# Fitting an antibody to a Myxococcales carrier domain

How does a binder cover greasy side chains without stranding the charges and backbone polar groups beside them? That is the problem posed by this site on a carrier domain-containing protein from a Myxococcales bacterium, where helices and proline-rich loop segments mix all three.

Target sequence: MNELDKVALEALAARVAREPSALVPEQRLEEDLRLGSKGLFLLALEVGDALGRVMTFDALATIRTVGDFMALVRSAPTDDEAFQGEPVPSLVPSFVAASSG

Starting antibody Fv: VH: EVKLLESGPGLVQPSQTLSLTCTVSGFSLTNSAISWVRQPPGKGLEWIAAINQDGTTEYNSALKSRLSINRDTSKSQVFLKMNSLQTEDTAIYFCTRDKYNAPLDYWGPGTMVTVSS VL: DIQMTQSPPSLSASLGDKVTITCQASQDVDDILAWYQQKPGKAPRQLIRYAELLILGTPSRFSGSGSGRDFSFSISNVASEDIASYYCLQYNSGYTFGAGTKLEIK

Folding the sequences together gives this model.
């Protein structure tokens, strides 16, 4: 198990309150581990910070299993390689929904 | 190594126009947004303006009529102008970086602007 | 625009205490809220983003929670180096800071 895999697996295990050894690639993140889209996003940010890699919203939308997440971590570009560092919508508010409230 | 550094006039008179420069290094302005945040002495932080990686701009709605922000990506510089200065505009002005999902992660040391006659 | 109501404006703690600071948004900002520490004479430093995610290097005695409109920030086991002002920032729609909380050690 390489360093990328170790960091990603330990962070996932901690977030879902399991031992790293109890996680297998076929487990579904939401249905089996109760990790919803917000939790997955926060996990990706945590792992990305630790590894210097960028996992985008679009990439995260494609994964469903532990194995999918691990593969994404391995293939994610480094900060230097990522030209698709699109700003979060909150950085470029064309219409401030808050001001309408 | 990411660095941001503000420069400005220090002391200005009311009704004048403030011009501030943020010089950055260690990253490209085409890959990150830059925000300006100010802090009056003894008071809180106020976000005032941003220029995004694609060159689009955003302004604090209360200040928008007096603000403009521009950049020169080849010189790694961002420029802030504020018209019609008043004494209430006295503050430390910071420039700070925005990056994908990391709001305001690196800050300059700030530059003090005093508006006084 | 979104207003952020931060309280208290100041608090005094003894070493080892647990302190809690709150921010309330005028409308739903999901969990898109950050916390900053500013020591006297220094630029702010981000401690937490997305309400609960600690920035790499943030001591584990700092924590954040909340979603929607109501958010909390806590320091357990307060230390002398925690003397600072603390600010929340909503970044869901534009950027709005809370008014800040000054922490003093008595």
């Amino acid at each position: 198990m390489n360093e990328l895999d170790k960091v990603a697996l330990e962070a996932l295990a901690a977030r879902v309150a399991r031992e790293p050894s109890a996680l297998v690639p076929e487990q579904r993140l939401e249905e089996d581990l109760r990790l919803g889209s917000k939790g997955l996003f926060l996990l990706a940010l945590e792992v990305g910070d630790a590894l210097g890699r960028v996992m985008t919203f679009d990439a995260l939308a494609t994964i469903r299993t532990v194995g999918d997440f691990m593969a994404l971590v391995r293939s994610a570009p480094t900060d230097d390689e990522a030209f698709q560092g699109e700003p979060v919508p909150s950085l470029v508010p064309s219409f401030v929904a808050a001001s309408s409230g | 190594e990411v660095k941001l550094l503000e420069s400005g006039p220090g002391l200005v008179q009311p009704s004048q126009t403030l011009s501030l420069t943020c010089t950055v290094s260690g990253f490209s302005l085409t890959n990150s947004a830059i925000s300006w945040v100010r802090q009056p002495p003894g008071k809180g932080l106020e976000w005032i303006a941003a220029i995004n990686q694609d060159g689009t701009t955003e302004y604090n709605s209360a200040l928008k009529s007096r603000l403009s922000i521009n950049r020169d990506t080849s010189k790694s510089q961002v420029f802030l102008k504020m018209n019609s200065l008043q004494t209430e505009d006295t503050a430390i002005y910071f420039c700070t970086r925005d990056k994908y999902n990391a709001p305001l992660d690196y800050w300059g040391p700030g530059t003090m602007v005093t508006v006084s006659s | 625009d979104i207003q952020m109501t931060q309280s208290p404006p100041s608090l005094s703690a003894s070493l080892g205490d647990k302190v809690t600071i709150t921010c309330q948004a005028s409308q739903d900002v999901d969990d898109i809220l950050a916390w900053y520490q500013q020591k006297p004479g220094k630029a702010p430093r981000q401690l937490i983003r997305y309400a609960e995610l600690l920035i790499l290097g943030t001591p584990s005695r700092f924590s954040g929670s909340g979603s929607g409109r109501d958010f909390s920030f806590s320091i357990s086991n307060v230390a002398s180096e925690d003397i600072a002002s603390y600010y929340c920032l909503q970044y869901n729609s534009g950027y709005t800071f809370g008014a800040g909380t000054k922490l003093e050690i008595k």

Every structure and effect here comes from a computer model's appraisal of the interface, and none is measured. Residues are numbered sequentially along each chain. A script chooses the edits, and each mutant is built from and compared with the working design, the best so far.

## 1. Heavy-chain N101Y and light-chain N92Y

Is this mutant predicted to bind the target worse? No, better. Heavy-chain N101, in CDR-H3, only grazes target F41, L45 and F57. The tyrosine lies against target F41, L45 and T56 and hydrogen-bonds to the F57 backbone, plausibly suiting a greasy patch with a polar edge. Light-chain position 92 makes no lasting contact either way. That points toward Y101, but the edits are not tested apart, and both enter the working design.

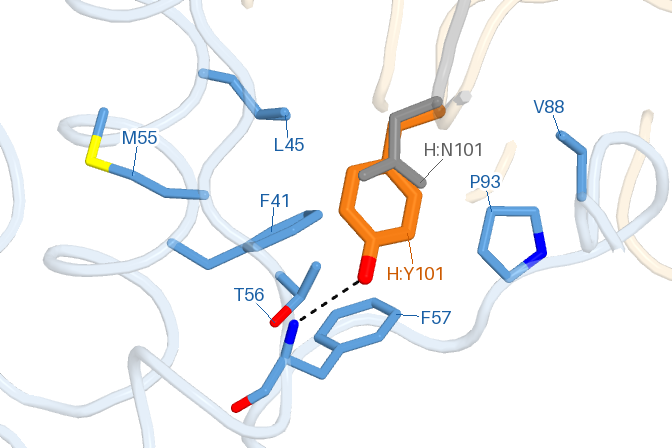
Heavy-chain N101Y near target F41, L45, T56 and F57, with the old side chain gray, the new one orange and target residues blue. Throughout, dashed lines are the polar contacts of just the one model drawn; some don't hold up in repeat predictions, and the text doesn't count them.

## 2. Light-chain D30V/Y50L

Does this pair improve or worsen predicted binding? It worsens it greatly, and the model cannot place the antibody reliably. In the working design, light-chain Y50 in CDR-L2 covers target F41, L42 and L45, while light-chain D30 has no consistent partner. Leucine may be a poor substitute for that broad ring, though D30V could share the blame. Neither edit is kept.

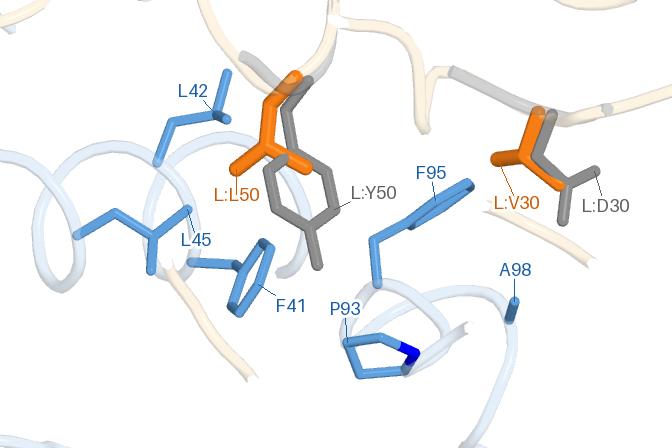
Light-chain D30V/Y50L laid onto the earlier design's pose, with target F41, L42, L45 and F95.

## 3. Heavy-chain Y101D

Is the computed effect on affinity positive, negative or null? Strongly negative, with no dependable binding arrangement left. The edit removes the ring that meets target F41, L45 and T56. A short, charged aspartate would probably cover little of this patch and pay heavily for leaving water. The tyrosine stays.

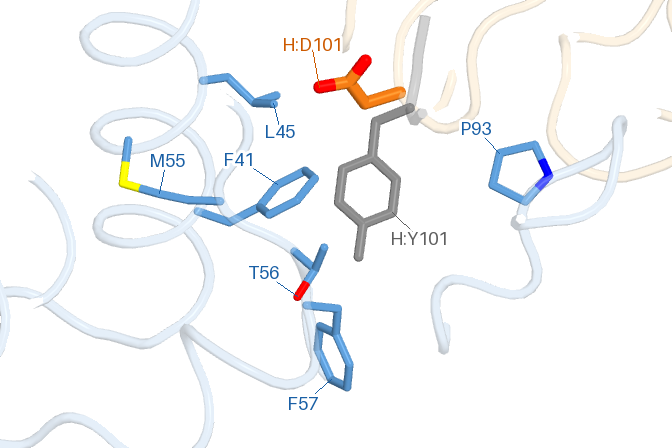
Heavy-chain Y101D with target F41, L45, T56 and F57.

## 4. Heavy-chain Q53N

Is this mutant expected to bind more or less avidly than the working design? About equally. Heavy-chain Q53, in CDR-H2, rests against target V88. The shorter asparagine keeps that contact and adds a hydrogen bond to the V88 backbone. A bond on an exposed loop may merely replace one to water, and the edit is not adopted here.

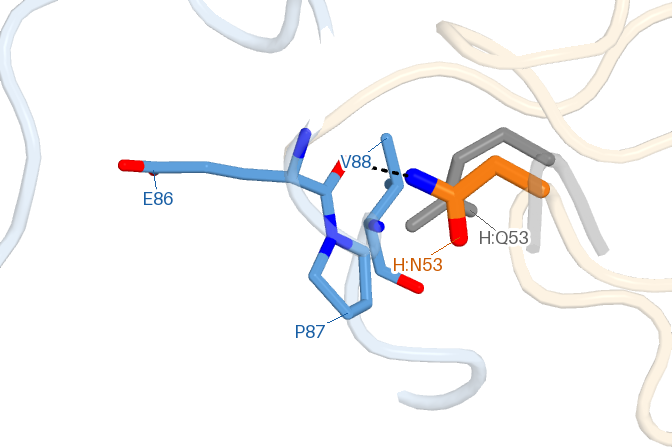
Heavy-chain Q53N beside target E86, P87 and V88.

## 5. Heavy-chain Y100I

Does Y100I sacrifice predicted binding strength? No, strength improves. The CDR-H3 tyrosine contacts target V54, T56, F83 and P89. Isoleucine keeps V54 and F83 and trades the others for L91, so a compact, branched hydrocarbon seems to fit this nonpolar cluster better. Elsewhere, light-chain D31 gains contact with target K38. The edit joins the working design.

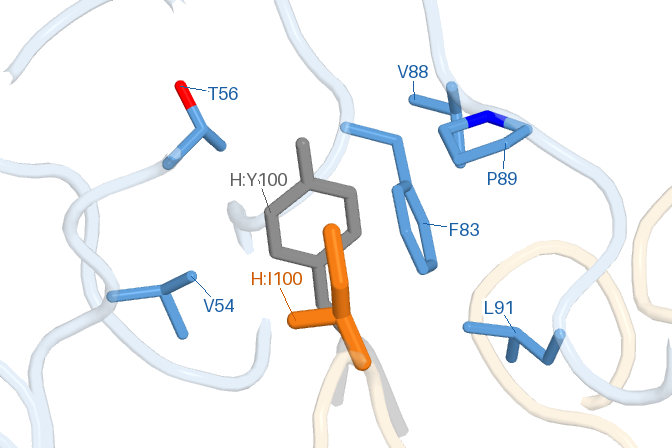
Heavy-chain Y100I among target V54, T56, F83, P89 and L91.

## 6. Heavy-chain D54V

Will this mutant bind worse in the model? Yes, worse. Heavy-chain D54, in CDR-H2, only brushes target S90. Valine leans on target P87 instead, and the antibody shifts on the target. The new hydrophobic contact apparently fails to repay that shift, or the aspartate may help shape its own loop. D54 stays.

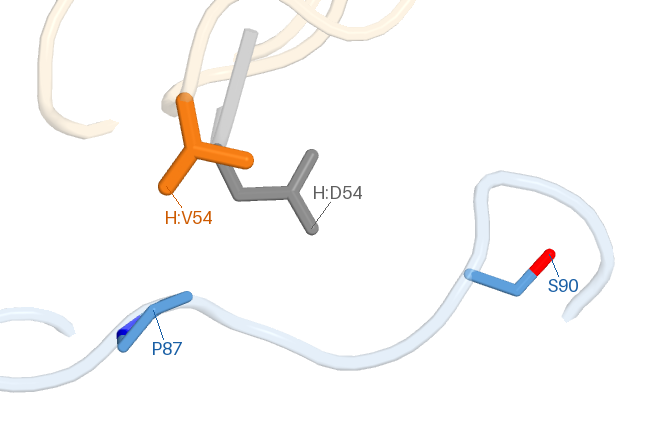
Heavy-chain D54V near target P87 and S90.

## 7. Light-chain R49L

Is modelled binding improved or worsened by R49L? Worsened. This framework arginine lies along target L45 and forms a salt bridge with target D49. Leucine cannot pair with the acid and hardly reaches L45.

The antibody shifts, so that heavy-chain Y101 leaves target L45 and light-chain D31 loses its salt bridge to target K38. New links from heavy-chain R97 to target D49 and from light-chain D30 to target S94 do not appear to compensate. The arginine stays.

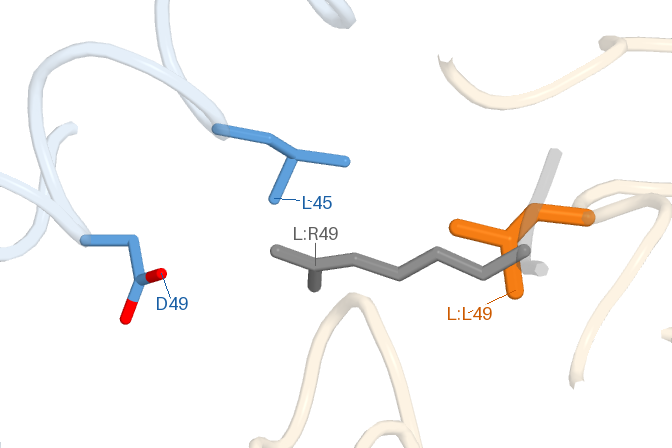
Light-chain R49L beside target L45 and D49.

## 8. Heavy-chain S32A/D54V

Which way does this pair move predicted affinity? Downward. Heavy-chain S32, in CDR-H1, skims target L91, whereas alanine makes no lasting contact. V54 again meets target P87, the antibody again shifts, and heavy-chain I100 loses target L91. D54V is unfavorable alone, so S32A offers no rescue, but its own effect is unclear. Both are dropped.

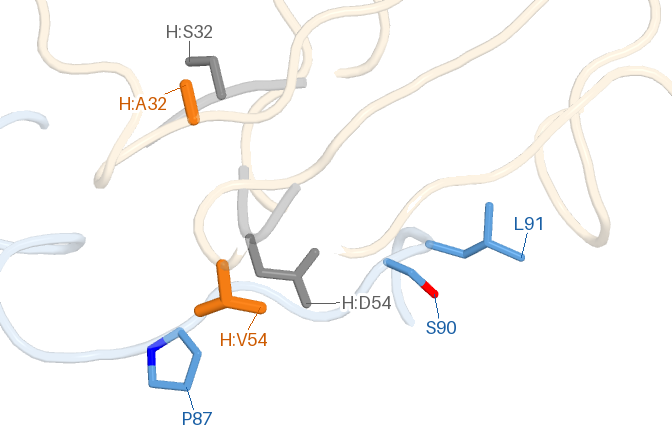
Heavy-chain S32A/D54V with target P87, S90 and L91.

## 9. Heavy-chain N52D/Y101F

Should this mutant bind more or less avidly, by the model's account? Far less, and its placement becomes uncertain. Heavy-chain N52, in CDR-H2, sits against target S90 and V92 and hydrogen-bonds to the L91 and V92 backbone. Aspartate adds a charge and lacks the amide's hydrogen-bond donor. Phenylalanine keeps the ring of heavy-chain Y101 but loses the hydroxyl that probably binds the target F57 backbone. Either loss could matter, and neither edit is kept.

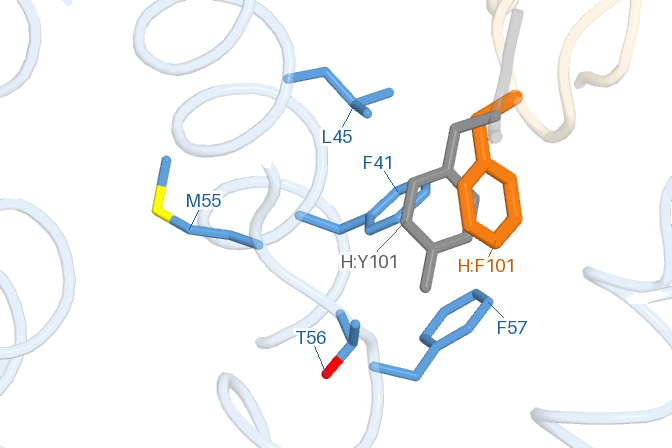
Heavy-chain Y101F with target F41, L45, T56 and F57.

## 10. Heavy-chain N52K/T56S

Do these edits cost predicted binding strength? Yes, they do. Lysine gives up the backbone hydrogen bonds of heavy-chain N52 and only grazes target V88, while heavy-chain T56S loses a faint touch on target S90. The antibody shifts, and heavy-chain I100 exchanges target L91 for P89. Losing the short amide is the likelier cause, although no mutant isolates it. The working design is unchanged.

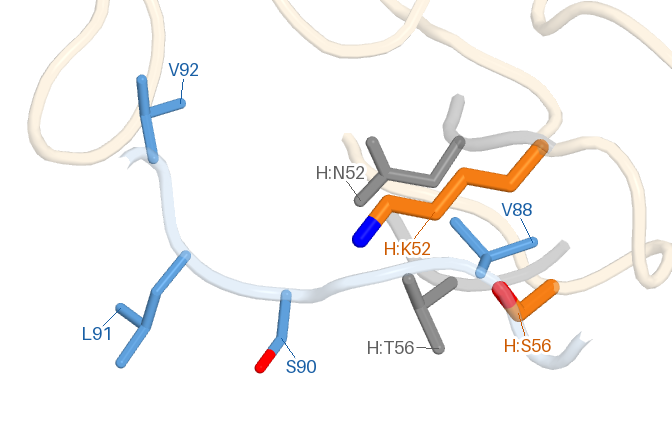
Heavy-chain N52K/T56S along target V88, S90, L91 and V92.

## 11. Heavy-chain Y59L

Is the Y59L mutant predicted to bind worse? No, about equally. Tyrosine and leucine at this CDR-H2 position both make only glancing contact with target F95, so the ring seems to contribute little. The edit is not carried forward.

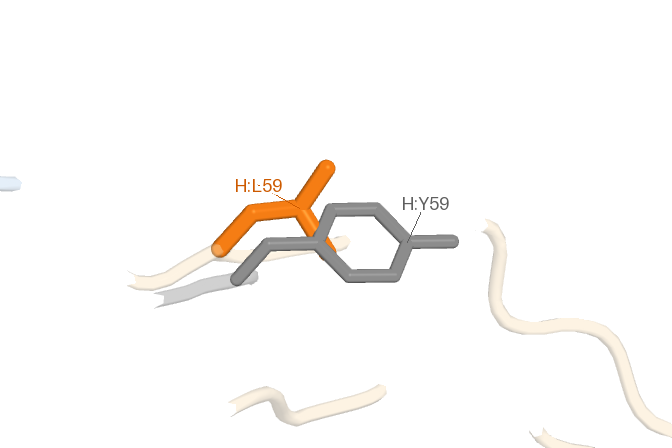
Heavy-chain Y59L, with no target residue close enough to be drawn.

## 12. Heavy-chain Q53N, with I100 present

Does Q53N now help or hurt predicted binding? Neither; it looks neutral. Here the glutamine contacts target L91 and hydrogen-bonds to the P89 backbone. Asparagine keeps both and adds contact and a backbone bond with target V88. Heavy-chain N52 gains a hydrogen bond to target S90, but heavy-chain N31 loses one to the target D80 backbone. The changes may roughly cancel, and Q53 remains.

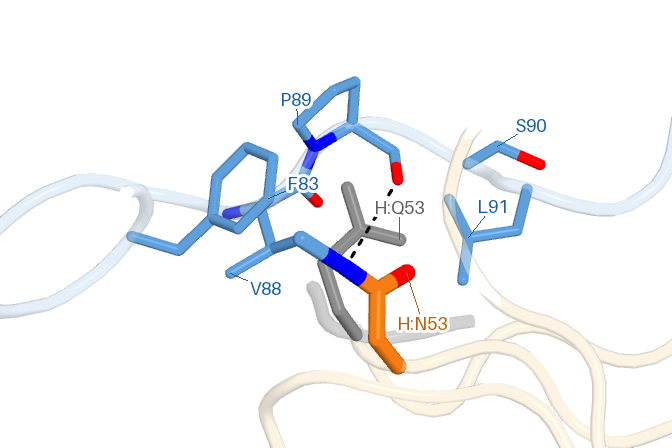
Heavy-chain Q53N near target V88, P89, S90 and L91.

## 13. Light-chain L53Y/L56H

Is the expected effect on affinity positive, negative or null? Sharply negative, with no trustworthy model of the complex. Light-chain L53, in CDR-L2, nestles against target L45, and light-chain L56 lightly touches target D49. Tyrosine may be too bulky for a spot already shared with light-chain R49 and Y50, but the histidine cannot be cleared of blame. Both leucines stay.

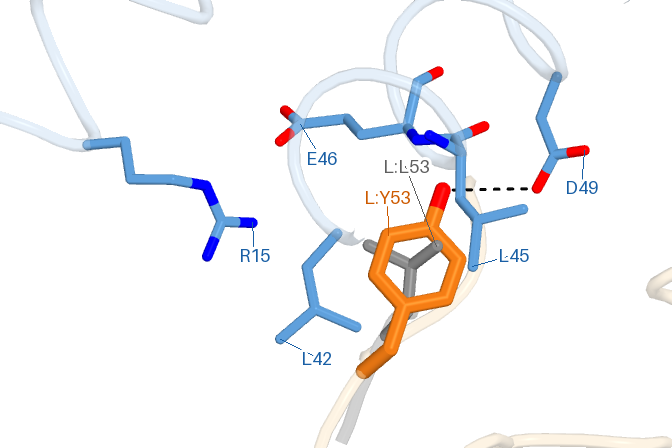
Light-chain L53Y with target L42, L45, E46 and D49.

## 14. Heavy-chain Q53N/D98S

Is this mutant modelled to bind more or less avidly? More avidly. N53 contacts target V88 and L91 without the glutamine's bond to the P89 backbone, and heavy-chain N52 again bonds to target S90. In CDR-H3, D98 brushes target L91 and V92, and serine brushes only L91.

Since Q53N alone is neutral on the same design, D98S appears to make the difference, at least alongside N53. The contacts do not explain it, though removing a charge beside nonpolar residues may help. Both edits join the working design.

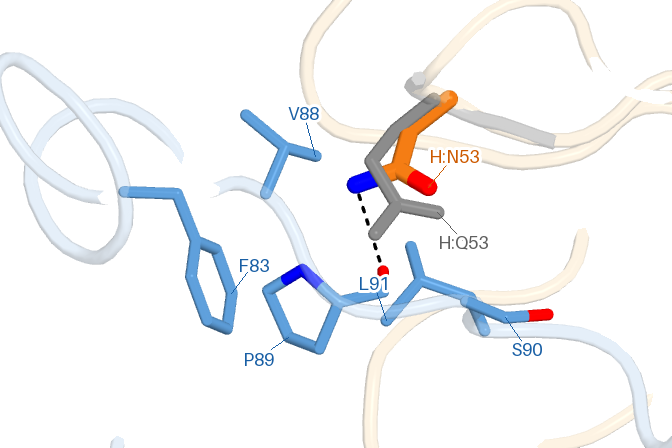
Heavy-chain Q53N with target F83, V88, P89 and L91.

## 15. Heavy-chain S28T and light-chain G94Q

Does this pair sacrifice computed binding strength? No, strength is roughly preserved. Heavy-chain position 28, in CDR-H1, has no regular target partner either way. Light-chain G94, in CDR-L3, skims target P93 and S94, and glutamine skims only P93. Both positions seem peripheral, and neither edit is kept.

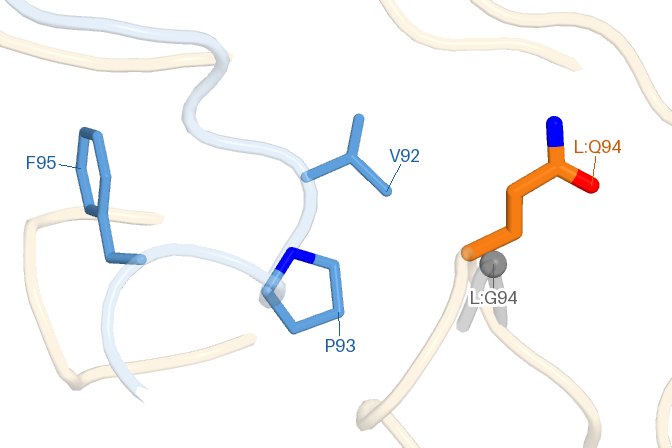
Light-chain G94Q near target V92, P93 and F95.

## What does this target want from a binder?

The best design is mutant 14, carrying heavy-chain Q53N/D98S/Y100I/N101Y and light-chain N92Y. It is predicted to bind far better than the start, with a confidently modelled interface.

Final sequence: VH: EVKLLESGPGLVQPSQTLSLTCTVSGFSLTNSAISWVRQPPGKGLEWIAAINNDGTTEYNSALKSRLSINRDTSKSQVFLKMNSLQTEDTAIYFCTRSKIYAPLDYWGPGTMVTVSS VL: DIQMTQSPPSLSASLGDKVTITCQASQDVDDILAWYQQKPGKAPRQLIRYAELLILGTPSRFSGSGSGRDFSFSISNVASEDIASYYCLQYYSGYTFGAGTKLEIK

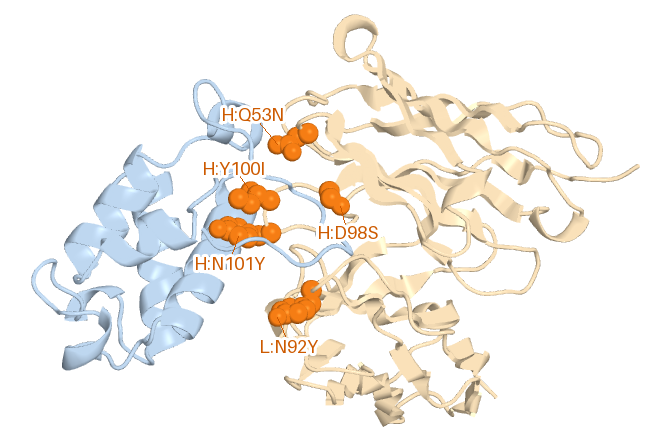
The whole final complex, with the target pale blue, the binder pale orange and side chains that differ from the start as orange spheres.

On the helical patch of target F41, L42 and L45, the predictions favor broad rings and hydrocarbon: heavy-chain Y101, which also bonds to the target F57 backbone, and light-chain Y50 and L53. At its edges they favor complementary charges, with light-chain R49 facing target D49 and light-chain D31 facing target K38. Beside target V54 and F83, they prefer isoleucine to tyrosine at heavy-chain 100.

Along the target loop from V88 to P93, the favored design has neutral amides at heavy-chain 52 and 53, a small uncharged serine at heavy-chain 98, and light-chain Y95 against target V92 and P93.

The predictions argue against an acid at heavy-chain 101, valine at heavy-chain 54 and leucine at light-chain 49. With less certainty, because the edits come in pairs, they also discourage a charge at heavy-chain 52, removing the heavy-chain Y101 hydroxyl, and replacing light-chain Y50 or L53.